A serine one place from the end of the chain lies on a strand of the target, the sulfurtransferase TusD from Oceanospirillaceae, where its hydroxyl and backbone offer hydrogen bonds amid hydrophobic neighbours. The structures and binding effects described here are all computed, and none has been measured.

Target sequence: MSDQSKTFSLFITSSPWSSQAHITALNFAKSIIKQNHKLYRVFFYGDATHVGTGAGVAPQDELDLPKEWQVLAEQNAVDLVICISAGIKRGILDSTEQTRYSAIASTINPGFELSGLGQMVDAIIQSDRVISF

Starting binder: MSEELIEEKEEILEELAELFEEQYQEMKKKTDPNKSGDEAFKIYDEVYDEFEDKFKKLIKKFEKIIEKLREEQ

Computed backbone of the complex, before any changes:
Amino acid sequence: MSDQSKTFSLFITSSPWSSQAHITALNFAKSIIKQNHKLYRVFFYGDATHVGTGAGVAPQDELDLPKEWQVLAEQNAVDLVICISAGIKRGILDSTEQTRYSAIASTINPGFELSGLGQMVDAIIQSDRVISF
Amino acid sequence: MSEELIEEKEEILEELAELFEEQYQEMKKKTDPNKSGDEAFKIYDEVYDEFEDKFKKLIKKFEKIIEKLREEQ
């Protein structure tokens, strides 16, 4: 009743290993949900695509950013999209791209999808706000 | 002809990525990236309003290209 619900999508370019901007994006995503808004899509571009790897391990005393995104998305039906061109050259591959490139492993974490920037055009159309980090 | 439209589509997508980067730089100037989402919420919303027309123009260009590509099929 107080505020009308809005739909948001996020465009993230900051590395998950650079904790400032990527962590800010995660906290903003949580705030969207806390305020009863909808989070439609989170698109990871450039070095942010590293968040999609299943081949990395967060030290016990550090935030596990891939896991945080996976949990948030599972609980709230959020699309997590890794830019395919940026992701594959950084070693983030699903089984389709693994086979296509004869790569040694499919490395993508569950809950993330490889796709192109056209998904952000859709996100802009479907969302009231698109915020970059 | 299809090749030229595909190139235009890719150019528009690159412009979109650049526009998102510009938006991020503006948000970074106006907010502390370590702040919680609640406090930053209003600031990010205000910055988005500054960029809204630019996003809308790029989306319209993209939609025109997609429509032309579908007509060639």

The binder uses two helices, with positions 13 to 27 on the first and 37 to 62 on the second. Contacts below run from a binder residue to its partners on the target.

Round 1 tries F41V, and predicted binding is about the same. On the second helix, the binder's Phe41 touches the target's Phe8, Phe28, Ile32, Gln35 and His37. Valine gives up Phe8 and His37, keeps the rest and adds Ser31, so a large ring seems unnecessary here. The starting design remains the running best.

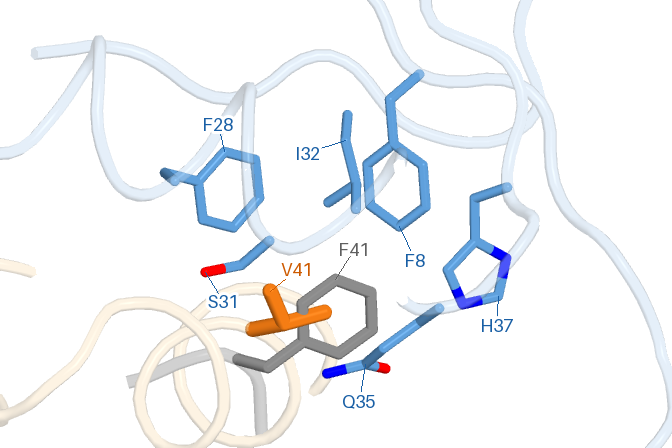
F41V near the target's Phe8, Phe28 and Ile32, with the old side chain gray, the new one orange and target residues blue. Throughout, dashed lines are the polar contacts of just the one model drawn; only those that persist from model to model count as bonds in the text.

In round 2, Q23M+Y44V is predicted to bind far worse and is dropped. The binder's Gln23 hydrogen-bonds to the target's Val130 backbone and Ser132, while Tyr44 rests against Phe28, Ile131 and Phe133. The variant cannot be placed reliably. Methionine lacks the amide and valine lacks the ring's reach, so either could be responsible.

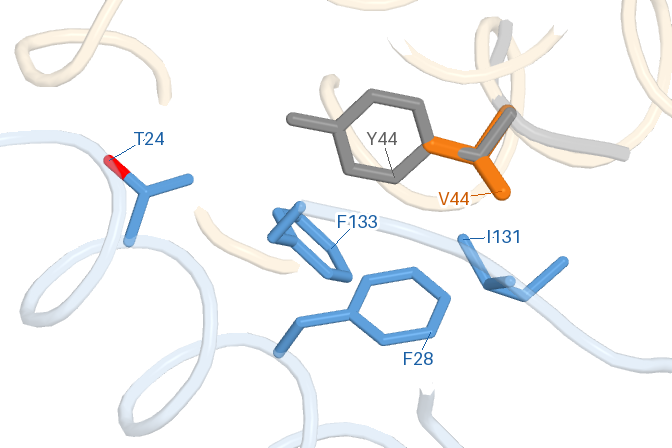
Y44V with the target's Phe28, Ile131 and Phe133.

Round 3 brings Y24N+F62Y, which is predicted to bind better and becomes the running best. Asparagine at binder position 24 loses tyrosine's contact with the target's Ala21, keeps the backbone hydrogen bond to Ser132, and adds bonds to Thr13 and the Phe133 backbone. Tyr62 meets Val121 just as phenylalanine did, and the binder's Phe55 now reaches Ile124. The new polar contacts may help, but neither replacement is tested alone.

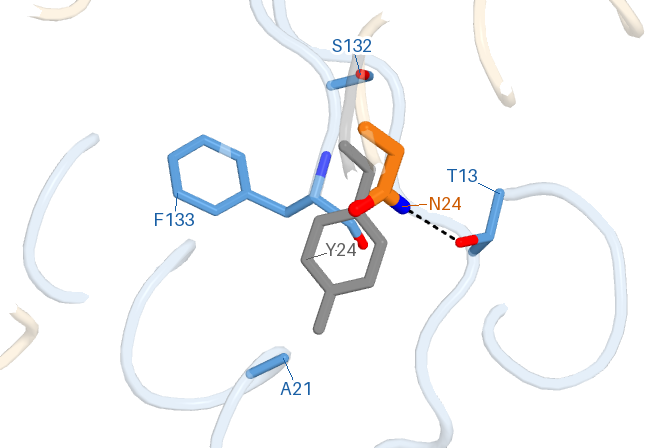
Y24N beside the target's Thr13, Ala21, Ser132 and Phe133.

A17I+F41V, in round 4, also yields a design predicted to bind better, and both replacements stay. The binder's Ala17 touches only the target's Tyr45, whereas isoleucine extends to Phe11 and Leu117. Val41 retains Phe28 and Ile32. Since F41V made little difference in the starting design, fuller hydrophobic packing at 17 is the likelier cause, although the binder's Asp38 and Asp49 also pick up polar contacts.

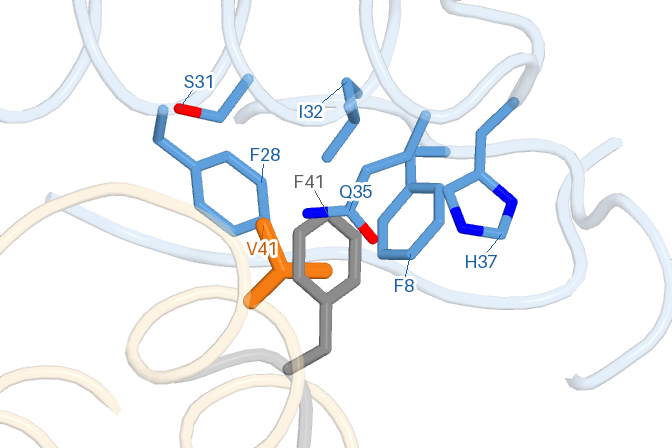
F41V among the target's Phe8, Phe28, Ile32 and Gln35.

With I17L+F55P, round 5 is predicted to bind worse, leaving the running best unchanged. The binder's Leu17 has the same partners as isoleucine, but Pro55 only grazes the target's Ile124, and Leu13 loses Leu117. Proline cannot donate a backbone hydrogen bond and may distort the second helix, making it the more plausible culprit.

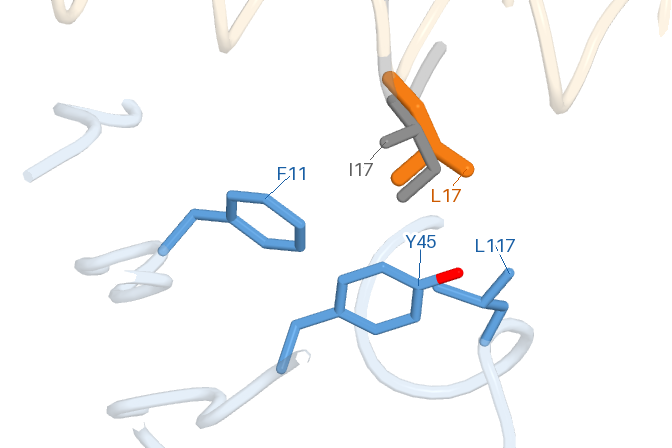
I17L against the target's Phe11, Tyr45 and Leu117.

Round 6 tests F20R+I59V, is predicted to bind far worse, and is set aside. The binder's Phe20 nestles among the target's Phe11, Met120, Ile124, Val130 and Ser132, while Ile59 covers Val121, Ile124 and Ile125. No dependable binding arrangement emerges. Putting a charge into such greasy surroundings is probably costly, and the shorter valine may add to the loss.

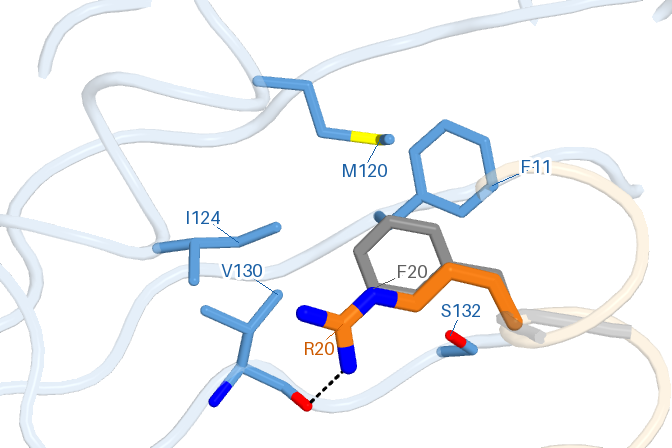
F20R with the target's Phe11, Met120, Ile124 and Val130.

G37I comes alone in round 7, is predicted to bind better, and is kept. Glycine at binder position 37 hardly reaches the target's Ser31, but isoleucine lies against Asn27 and Phe28. The neighbouring binder residue Asp38 moves its hydrogen bond from Gln35 to Ser31. The gain probably comes from covering target surface that glycine leaves bare.

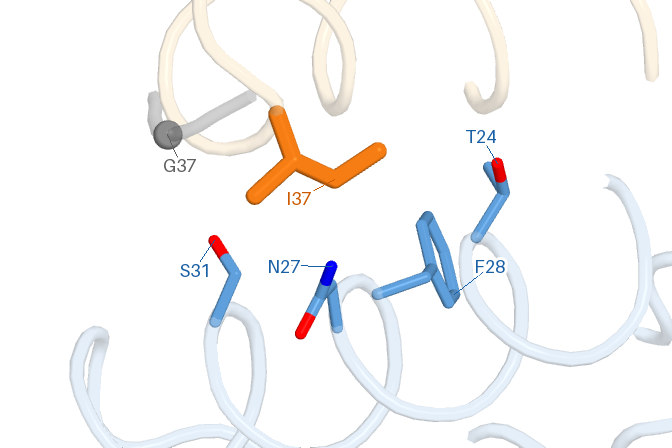
G37I facing the target's Asn27, Phe28 and Ser31.

For round 8's I37L+D45Y, the prediction is far worse binding, so neither is retained. The binder's Asp45 forms salt bridges with the target's Lys6 and Arg129, which neutral tyrosine cannot do. Leucine also changes the shape presented to Asn27 and Phe28. The lost charge looks the larger change, but with no trustworthy placement the two effects cannot be separated.

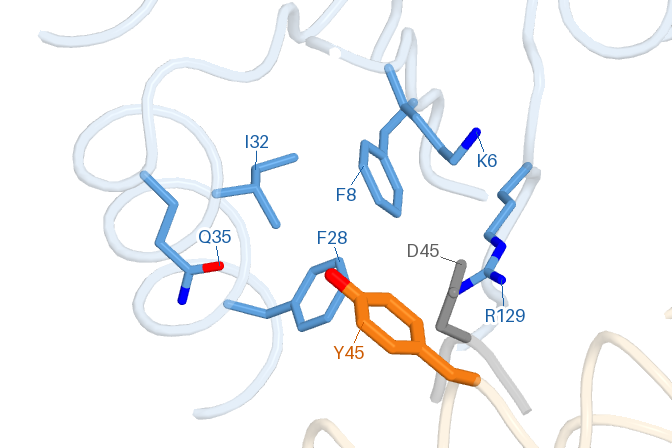
D45Y near the target's Lys6, Phe8 and Arg129.

Round 9 makes the single replacement F20K, which is predicted to bind far worse and is discarded. The modelled binder no longer settles into a clear position. This time the loss belongs to binder position 20 alone, suggesting that a flexible, charged chain cannot stand in for the ring among the target's Phe11, Met120, Ile124 and Val130.

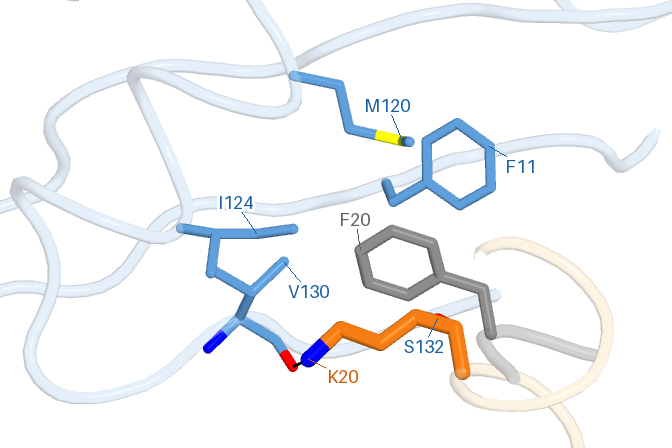
F20K with the target's Phe11, Met120, Ile124 and Val130.

In round 10, Q23G+M27Y is predicted to bind far worse, and the running best stands. Glycine at binder position 23 makes no lasting contact, forfeiting the bonds to the target's Val130 and Ser132, while Tyr27 touches Ile131 as methionine did. The binder shifts, with Leu13 and Leu16 moving onto Val121 and Ile17 leaving Tyr45 for Met120. Gln23 may therefore help hold the first helix in register.

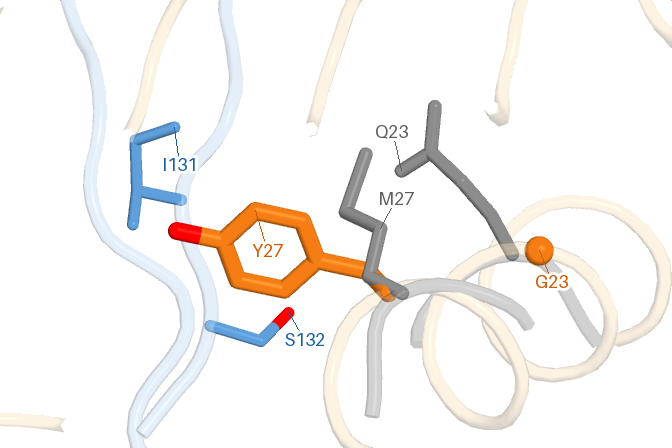
Q23G+M27Y by the target's Ile131 and Ser132, with the old binder overlaid on the new pose.

F20H+Q23N follows in round 11 and is predicted to bind far worse, so it goes no further. Both binder replacements look mild, yet the complex has no convincing arrangement. Histidine is more polar than the ring it replaces, and asparagine may be too short to reach the target's Val130 and Ser132.

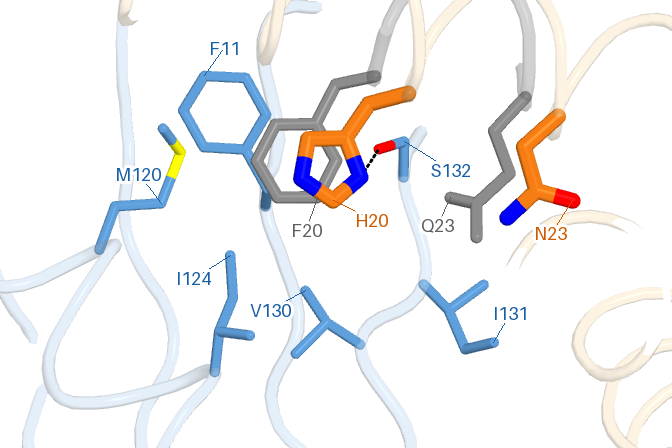
F20H+Q23N with the target's Phe11, Met120, Val130 and Ser132.

Round 12 combines F20K+D45V, is predicted to bind far worse, and is not kept. In a shifted complex, the binder's Lys20 still touches the target's Ile124 and Val130, but leaves Phe11 and Met120 and bonds to the backbone of Ser127 and Asp128. Val45 contacts Lys6, Phe8 and His37, with the salt bridges gone. F20K is damaging by itself, so this says little about D45V.

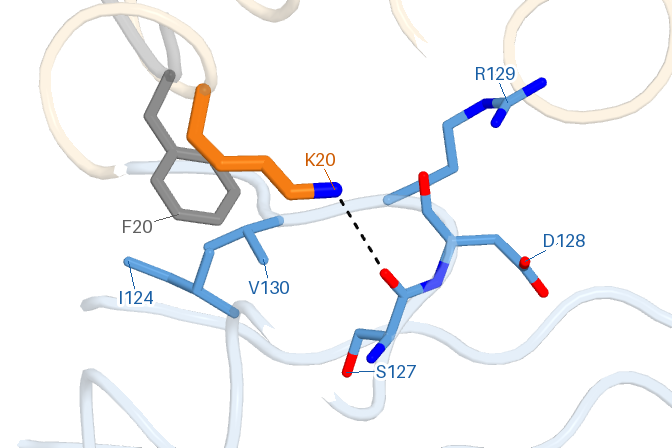
F20K near the target's Ile124, Ser127, Asp128 and Val130, with the old binder overlaid on the new pose.

The round 13 pair, F20L+I37E, is predicted to bind worse and is passed over. The binder's Leu20 holds the target's Phe11 and Ser132 but misses Met120, Ile124 and Val130. Glu37 abandons Asn27 and Phe28 and just brushes Ser31. Both positions lose packing, though the smaller drop suggests that leucine suits position 20 better than lysine does.

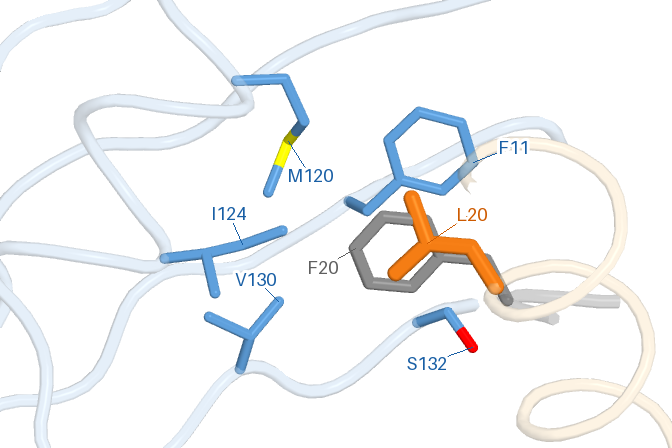
F20L among the target's Phe11, Met120, Ile124 and Val130.

Round 14 introduces I17Y+Y48F, which is predicted to bind far worse and is left behind. The binder's Tyr17 keeps the target's Tyr45 and adds Phe11, which isoleucine no longer reaches in the running best. Phe48 meets Arg129 and Val130 as tyrosine did. The contacts do not explain the drop; crowding at 17 or the missing hydroxyl at 48 might.

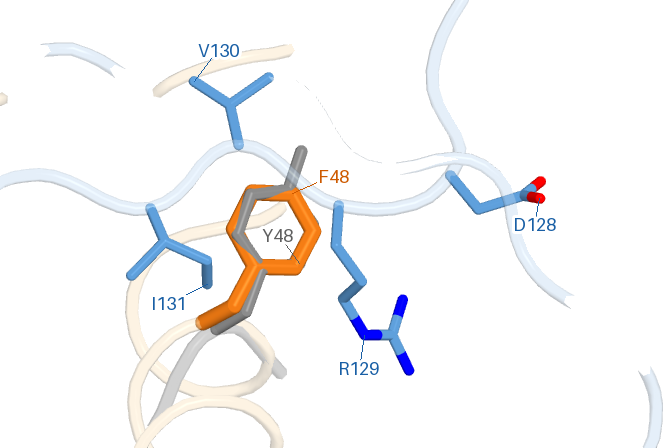
Y48F alongside the target's Arg129 and Val130.

L13Y+N24K is predicted to bind better in round 15 and takes over as the running best. The binder's Leu13 touches only the target's Leu117, while tyrosine spreads across Leu117, Gly118 and Val121. Lys24 preserves the contacts with Ser132 and Phe133 and hydrogen-bonds to Thr13 and Ser14. Broader packing and longer polar reach could each contribute.

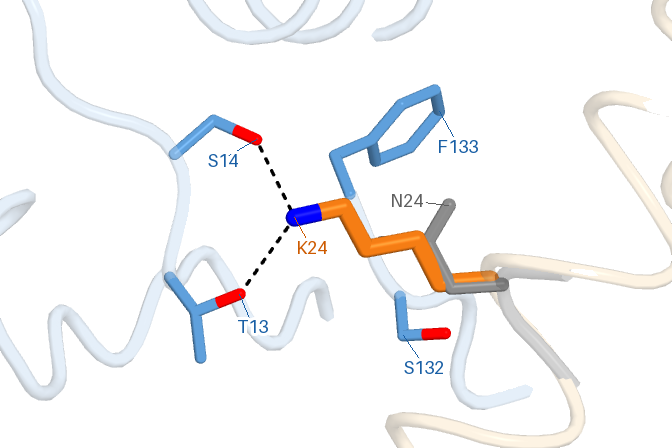
N24K with the target's Thr13, Ser14, Ser132 and Phe133.

In round 16, K24Y+M27Q is predicted to bind better, and the pair is carried forward. Binder position 24 returns to tyrosine, giving up the target's Thr13 and Ser14 and regaining Ala21. Gln27 exchanges methionine's contact with Ile131 for a hydrogen bond to the Ser132 backbone, which may secure the helix to that strand. The credit cannot be divided, but side-chain bonds to Thr13 and Ser14 appear dispensable.

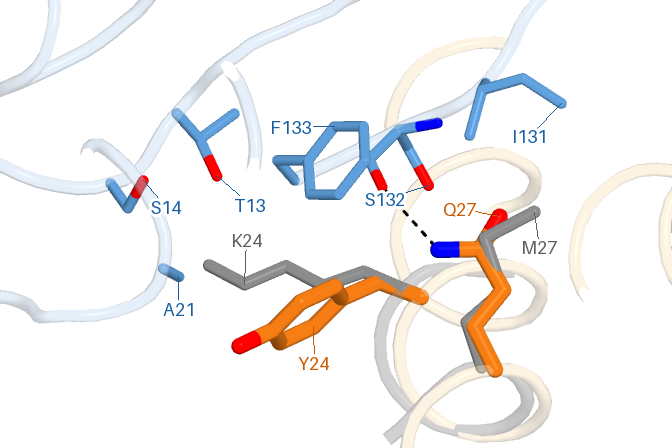
K24Y+M27Q near the target's Ala21, Ile131, Ser132 and Phe133.

Round 17 tries I17R+Q23K, which is predicted to bind far worse and is not adopted. No reliable complex is obtained. On the binder, arginine puts a charge where isoleucine meets the target's Tyr45, and lysine lacks the donor and acceptor pair that glutamine offers Val130 and Ser132. Either could upset the first helix's fit.

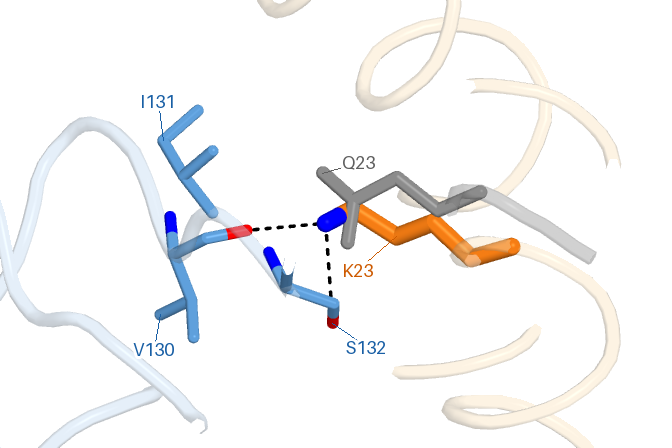
Q23K by the target's Val130, Ile131 and Ser132.

The best design overall is the one from round 16, carrying L13Y+A17I+M27Q+G37I+F41V+F62Y relative to the start. It is predicted to bind far better than the starting design, with a confidently modelled interface.

Final binder: MSEELIEEKEEIYEELIELFEEQYQEQKKKTDPNKSIDEAVKIYDEVYDEFEDKFKKLIKKYEKIIEKLREEQ

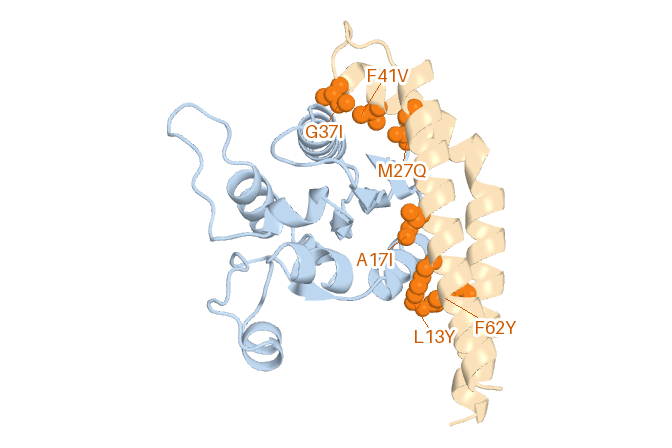
The final complex, with the target pale blue, the binder pale orange and side chains that differ from the start as orange spheres.

On the binder's first helix, the predictions favor phenylalanine at 20, filling the hydrophobic patch around the target's Phe11, Met120, Ile124 and Val130. They also favor glutamine at 23 bonding to the final strand, although it is never replaced alone. Tyrosine at 13, isoleucine at 17 and glutamine at 27 each arrive in an improving pair, while position 24 appears to accept tyrosine, asparagine or lysine.

On the second helix, they favor isoleucine at 37 against the target's Asn27 and Phe28, and valine suffices at 41. The best design also keeps tyrosines at 44 and 48, aspartates at 45 and 49 facing Arg129, and hydrophobic cover from 55, 59 and 62 over Val121, Ile124 and Ile125. The clearest thing to avoid is a positive charge at 20. On evidence from paired replacements, the predictions also discourage losing Gln23 or Asp45, putting tyrosine or arginine at 17, and placing proline within the second helix.